# Tuning a minibinder against a ribosomal subunit interface protein

The target is the ribosomal subunit interface protein from an unclassified Moritella.

Target sequence: MKIQINTDKNISGQDELTQSVEDVLRSDLSRFSEQITRIEVHLSDENSSAKSGAADKRCLLEVRLAGERPIAINEHAETIWEAVTDASQQMVNLLETELAKHSKW

Starting binder: GRREQRRLLEEAKALMRETFEGRERERAEELAEELDSGTINAAMNAKAFLYEHFFRAQRDGDTRRAARVYRALDTVIRLQDVMLELEAEAAAQ

A model of the two together, with the target as the first chain:
């Protein structure tokens, strides 16, 4: 299960952020590792003013499945971490639903 | 192979250019030109843009626009698949 993470240049701390994101995704998605061939993450920061409370961080999470079309989640949140964790949890929920439909993946 | 990659690249660029208008077209054009680099990163950036507009169209109930955006998105997905296959073949040397 390969994980690739792209970050926009506006995002600081990329090495530590990338490792933390990879760790979360492996933790949340490893039980689907037989079905997942590749995980792609795109992290972006919309250039908003410095005002608090704007949901201007974005996480696109795409999971590529063996023999299936990819599944993608696009989340916006106030922080990159919130966007990532929300996207990961939604992906878990979608994959659980897909497994129920196909009896076994 | 490389012939299929070039065909998908030209198709993806054409679809991205014809699917968007105004300021969105300017961004789509920039991303389409980045695809000429032949990098996985360029394909990922294009998909991030296309997914955003696809989900937006779906949420708005605009099924015709969702279908048009998805055509471009699917082409970039397939382009990236070919790129990954070629990258894996090169790494096996």
């Amino acid at each position: 299960m390969k994980i690739q993470i792209n970050t926009d240049k506006n995002i600081s701390g990329q090495d530590e952020l990338t490792q933390s994101v990879e760790d979360v995704l492996r933790s949340d998605l490893s039980r689907f590792s037989e079905q997942i061939t590749r995980i792609e993450v795109h992290l972006s920061d919309e250039n908003s003013s410095a005002k608090s409370g704007a949901a201007d961080k974005r996480c696109l999470l795409e999971v590529r499945l063996a023999g299936e079309r990819p599944i993608a989640i696009n989340e916006h949140a106030e922080t990159i971490w919130e966007a990532v964790t929300d996207a990961s949890q939604q992906m878990v929920n979608l994959l659980e639903t897909e497994l129920a439909k196909h009896s076994k993946w | 192979g490389r012939r299929e990659q070039r065909r998908l690249l030209e198709e993806a660029k054409a679809l991205m250019r014809e699917t968007f208008e105004g300021r969105e077209r300017e961004r789509a054009e920039e991303l389409a030109e980045e695809l000429d680099s032949g990098t996985i990163n360029a394909a990922m950036n294009a998909k991030a843009f296309l997914y955003e507009h696809f989900f937006r169209a779906q949420r708005d109930g605009d099924t015709r626009r969702a279908a048009r955006v998805y055509r471009a998105l699917d082409t970039v997905i397939r382009l990236q698949d070919v790129m990954l296959e070629l990258e894996a073949e090169a790494a096996a040397q």

All structures and binding effects here are model predictions, and experiments might show something different.

## Helices 3 and 4 against the target's strands

The first mutant combines M44H, K47S and F55D in the binder's helix 3, and predicted affinity falls sharply. In the starting binder, our working design, M44 rests on target Q4, N6 and E40, K47 forms salt bridges with target E40 and E62, and F55 covers target A72 and N74. The mutant cannot be placed reliably, perhaps because it sheds two hydrophobic side chains and a positive charge at once.

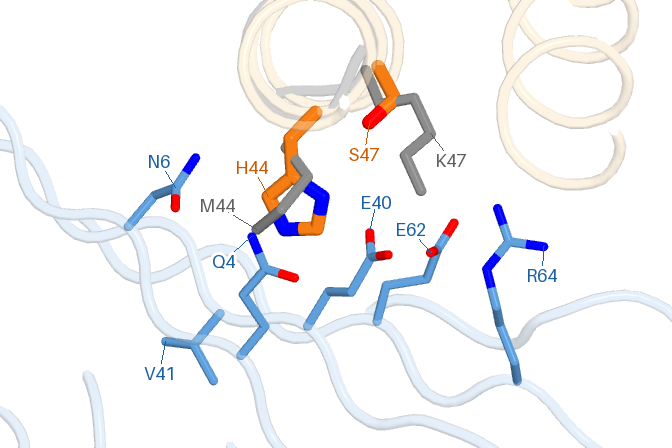
M44H and K47S overlaid on the earlier pose near target Q4, N6, E40 and E62, with old side chains gray, new ones orange and target residues blue. Each close-up shows one of several predicted models, with close polar atoms joined by dashes; a bond that most other predictions lack is treated as absent in the text.

K47E with D81Y also brings a large predicted loss. No dependable pose emerges, but the old contacts suggest why: an acid replaces the lysine facing the target's acidic E40 and E62, while helix 4 loses the aspartate that pairs with target R64.

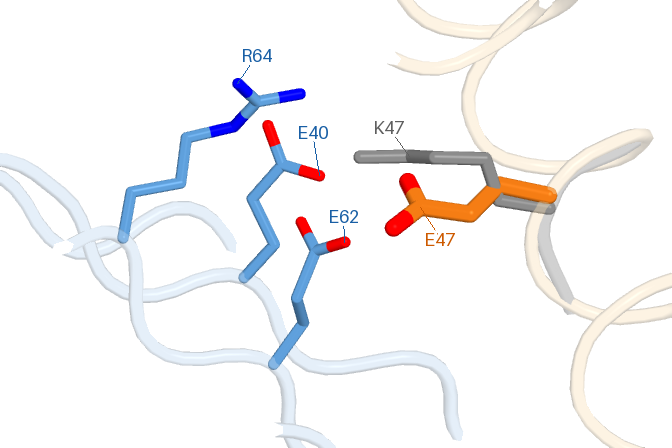
K47E overlaid on the earlier pose beside target E40, E62 and R64.

Together, A48L, Q80M and D81E are predicted to destabilize the complex severely. The binder's small A48 normally sits against target H42, and Q80 hydrogen bonds to target E40 and R64. Leucine may crowd its site, methionine cannot replace those bonds, and glutamate shifts the charge facing R64. With the new pose uncertain, these remain guesses.

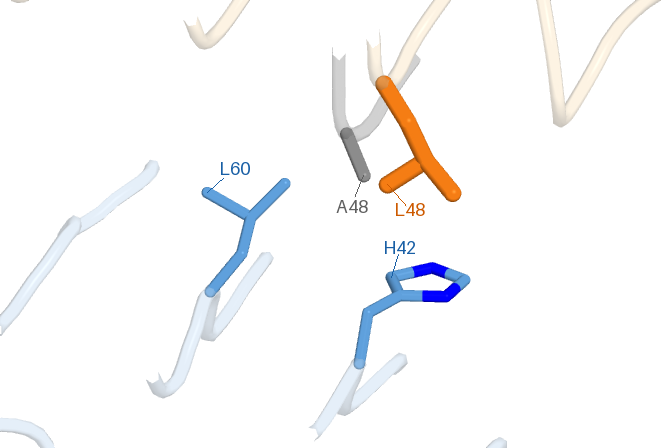
A48L with target H42 and L60.

A mutant carrying M44Q, K47P and F55W is expected to be a much weaker binder. Its placement on the target is unresolved. Proline removes the charge that pairs with target E40 and E62 and tends to disrupt helices, though the changes at the two packing positions could also contribute.

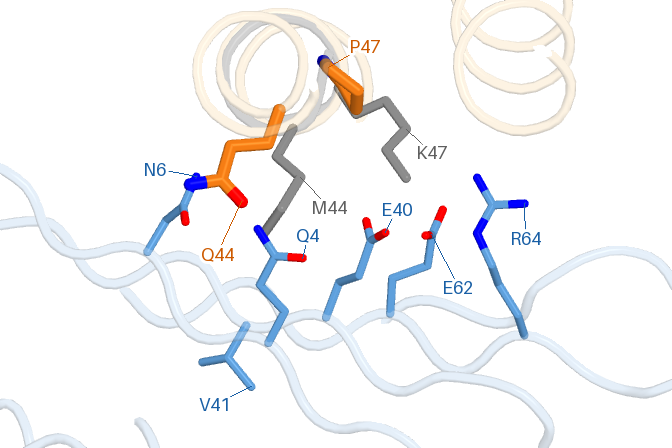
M44Q and K47P overlaid on the earlier pose near target Q4, N6, E40 and E62.

For N41M with Y51F, both in helix 3, the predicted effect is strongly negative. M41 still touches target N6, and F51 still lies on target L60, E62 and A72, but their hydrogen bonds to N6 and E62 are gone. Packing alone seems a poor substitute at one or both sites.

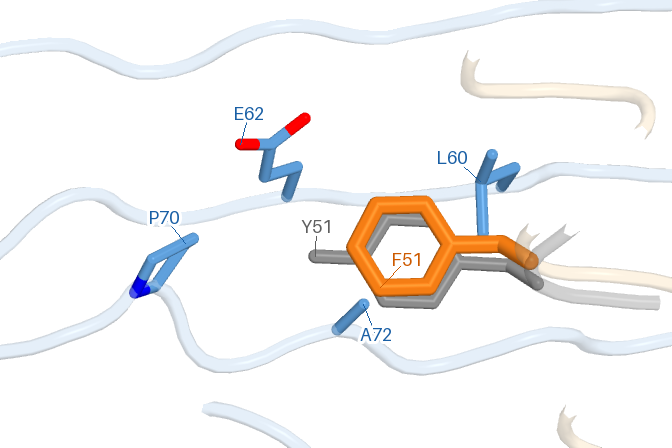
Y51F among target L60, E62, P70 and A72.

I40M and K47M lower predicted affinity. The binder adopts a different pose, with M47 against target P70 and A72 in place of the lysine's salt bridges. Binder residue 40 goes from grazing target Q4 and R38 to grazing E40 and E62. The lysine's charge may help set the helix's position.

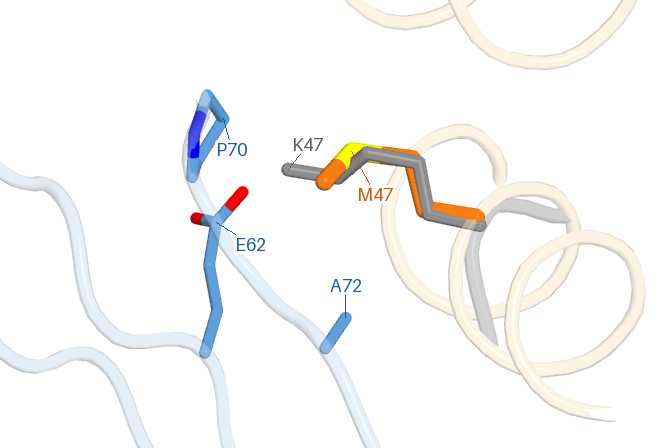
K47M near target E62, P70 and A72, with the old binder overlaid on the new pose.

## Around the target's H42 and its arginines

Pairing M44F with Q80M gives a large predicted loss. The ring reaches target V41 and H42 but leaves Q4, and binder K47 gains packing against target E62. M80 touches target E40 without the glutamine's hydrogen bonds to E40 and R64, possibly leaving those charges poorly satisfied.

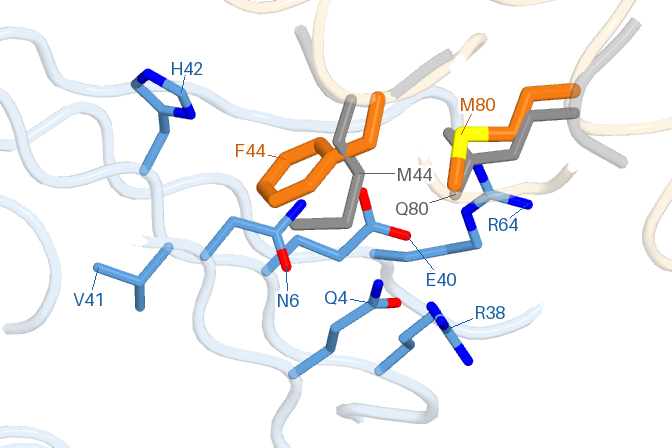
M44F and Q80M with target Q4, N6, E40, V41, H42 and R64.

With A43M, M44F and Y70R, predicted affinity falls. Binder residue 43 has no lasting target contact in either form, while F44 keeps the methionine's partners and adds target H42. In helix 4, a tyrosine that only brushes target R69 becomes an arginine close to it, a plausible source of repulsion.

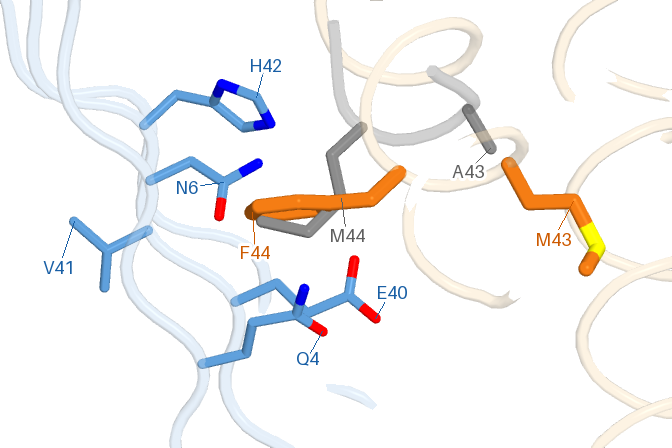
M44F and A43M, shown with target Q4, N6, E40, V41 and H42.

F55L plus D81F is predicted to destabilize the complex greatly. The mutations shrink the side chain lying on target A72 and N74 and remove the acid paired with target R64. Either could matter, and there is no trustworthy pose to help separate them.

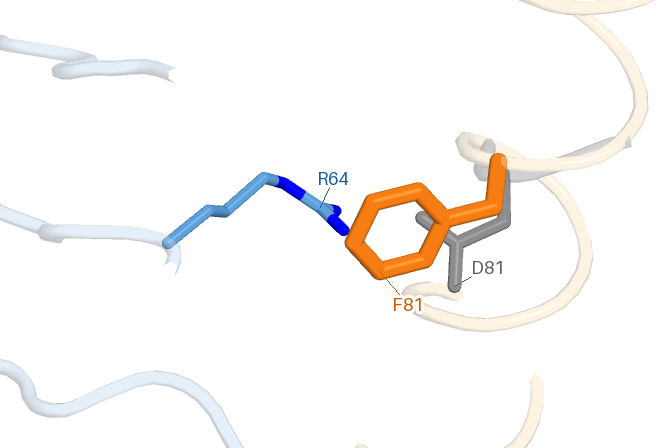
D81F overlaid on the earlier pose beside target R64.

The predicted effect of I40D, M44Y and A48D is negative. The new contacts look attractive: binder D40 pairs with target R38, Y44 hydrogen bonds to the backbone of target V41, and D48 bonds to target H42 and pairs with R58. However, binder E52 loses its own salt bridge to R58, so one acid may simply displace another.

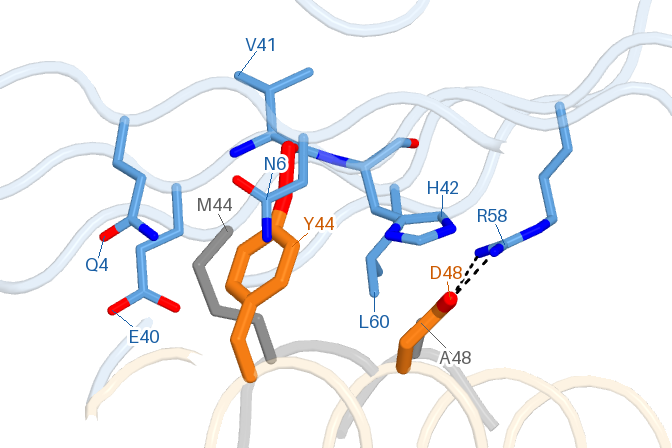
M44Y and A48D with target N6, E40, V41, H42 and R58.

Predicted affinity drops steeply with N41Q, A48M and F55Y. The longer Q41 loses the hydrogen bond to target N6 and only skims the surface. M48 spreads across target H42, R58 and L60, and Y55 adds a hydrogen bond to the backbone of target A72. The lost bond or the extra bulk may outweigh these additions.

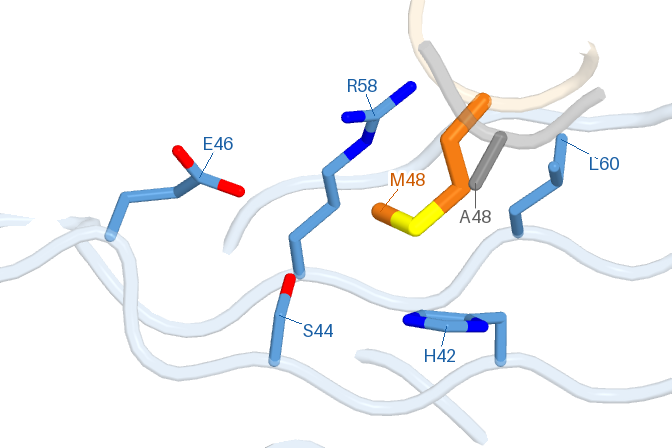
A48M beside target H42, E46, R58 and L60.

## The start of helix 3 and the target's Q4 and N6

G38L, I40E and A46G leave predicted affinity about the same. The binder's new glutamate lies against target Q4 and forms a salt bridge with target R38, both of which the isoleucine only grazes. Binder positions 38, in a loop, and 46, in helix 3, make no consistent target contact before or after. Glycine's cost to the helix might offset the new bridge. The starting binder remains the working design.

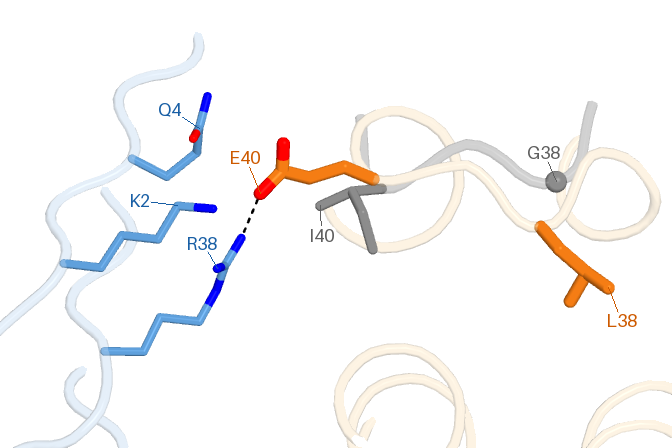
I40E and G38L, shown with target K2, Q4 and R38.

M44F alone yields a predicted loss. Phenylalanine keeps target N6 and E40 and trades Q4 for V41 and H42, so a rigid, flat ring may fit here less well than a flexible chain. The loss was larger alongside Q80M, suggesting that removing the glutamine carries its own cost.

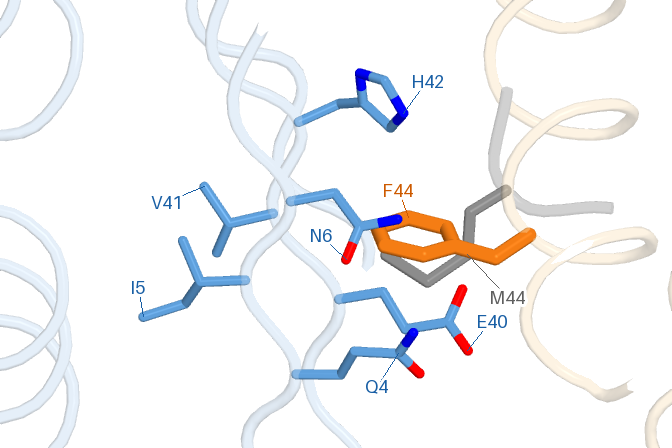
M44F with target Q4, N6, E40, V41 and H42.

N41S is predicted to stabilize the complex. Serine keeps a side-chain hydrogen bond to target N6 and adds one involving the backbone, although binder Q80 loses its bond to target R64. A shorter polar residue may let the helix settle closer to the strand. This mutant becomes the working design.

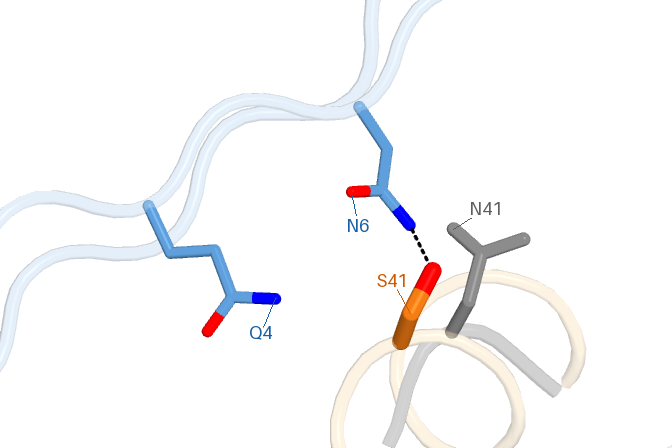
N41S beside target Q4 and N6.

Adding G38L and M44I produces a predicted gain. L38 makes no steady target contact, and I44 touches the same target Q4, N6 and E40 as methionine. Nearby, binder I40 now nestles against target Q4, and K47 against target E62. This hints at a snugger fit, though neither mutation can be credited alone. Both join N41S in the working design.

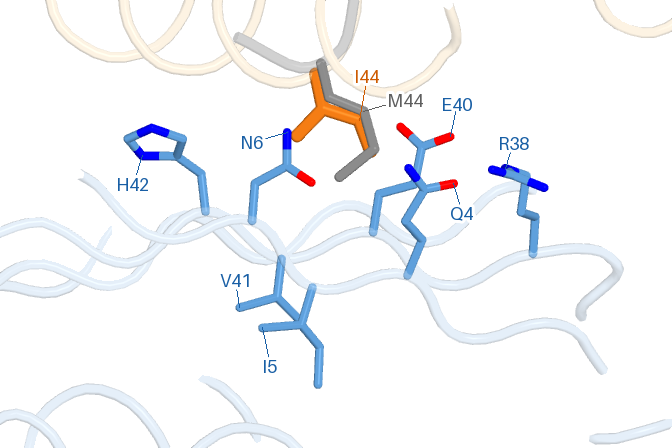
M44I with target Q4, N6, R38, E40 and H42.

## The middle of helix 3 and the rim of the interface

With I40N, I44L and A48S, predicted affinity rises. Binder residue 40 shifts from target Q4 to R38, while L44 reaches target V41 and H42 without giving up Q4, N6 or E40. S48 keeps the alanine's packing against target H42 and backbone bond with R58, and adds hydrogen bonds to both with little extra bulk. In helix 4, L84 gains contact with target R64, and R78 comes near the like-charged target R69. Broader packing and the new bonds plausibly share the credit, and all three mutations enter the working design.

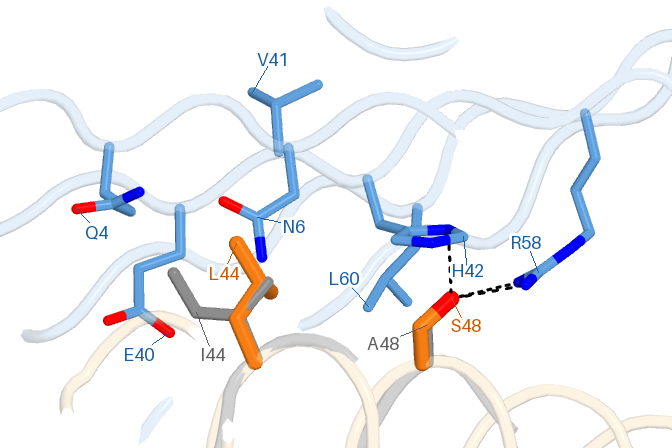
I44L and A48S with target Q4, N6, E40, V41, H42 and R58.

The predicted effect of F49H with D74E is roughly neutral. Binder residue 49 only brushes target R58 either way. In helix 4, E74 loses the aspartate's salt bridge to target R69, and Y70 loses its hydrogen bond to it, but binder R78 no longer sits near that positive charge. These changes may cancel, or this target loop may contribute little. Neither mutation is kept.

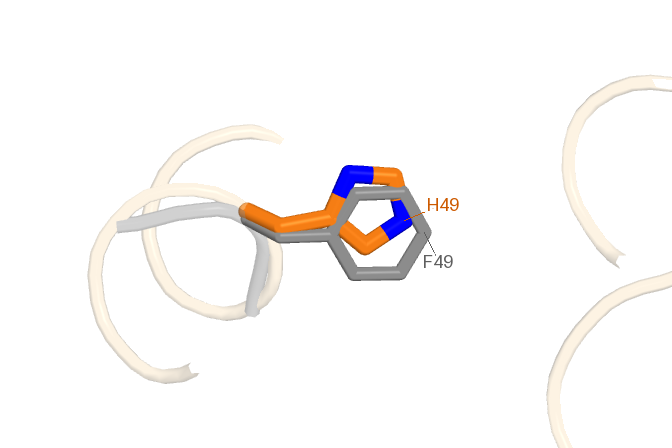
F49H, with no target residue close enough to be drawn.

## What the target wants from a binder

The best design overall carries G38L, I40N, N41S, M44L and A48S. Its interface is modelled with confidence, and it is expected to be a much stronger binder than the starting one.

Final binder: GRREQRRLLEEAKALMRETFEGRERERAEELAEELDSLTNSAALNAKSFLYEHFFRAQRDGDTRRAARVYRALDTVIRLQDVMLELEAEAAAQ

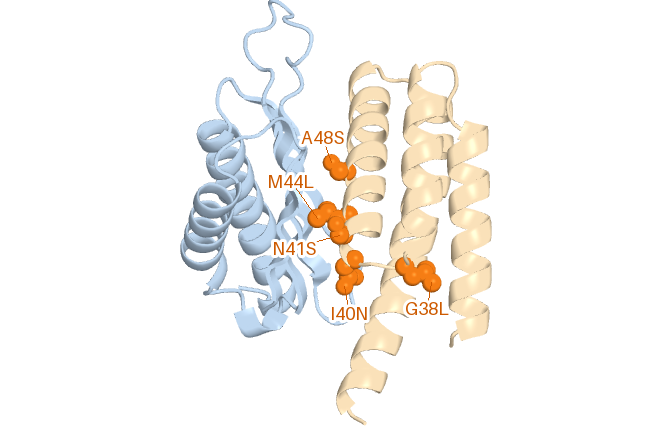
The final complex, with the target pale blue, the binder pale orange and side chains that differ from the start as orange spheres.

The predictions favor a helix 3 that lies closely along the target's strands. That means a small polar residue at binder position 41 for target N6, an aliphatic one such as leucine at 44 spanning target Q4 to H42, and a small one such as serine at 48 for target H42 and R58. Of the retained mutations, only N41S is tested alone.

They also favor keeping the binder's positive K47 opposite target E40 and E62, the hydroxyl of Y51 on target E62, and the ring of F55 over target A72 and N74. In helix 4, they favor polar Q80 by target E40 and acidic D81 by target R64. These preferences are inferred from combined mutations.

The choices to avoid, going by the predicted losses, are aromatic rings at binder position 44, bulky side chains at 48, proline within helix 3, and hydrophobic replacements for the central polar contacts. Extra contacts alone do not guarantee a predicted gain.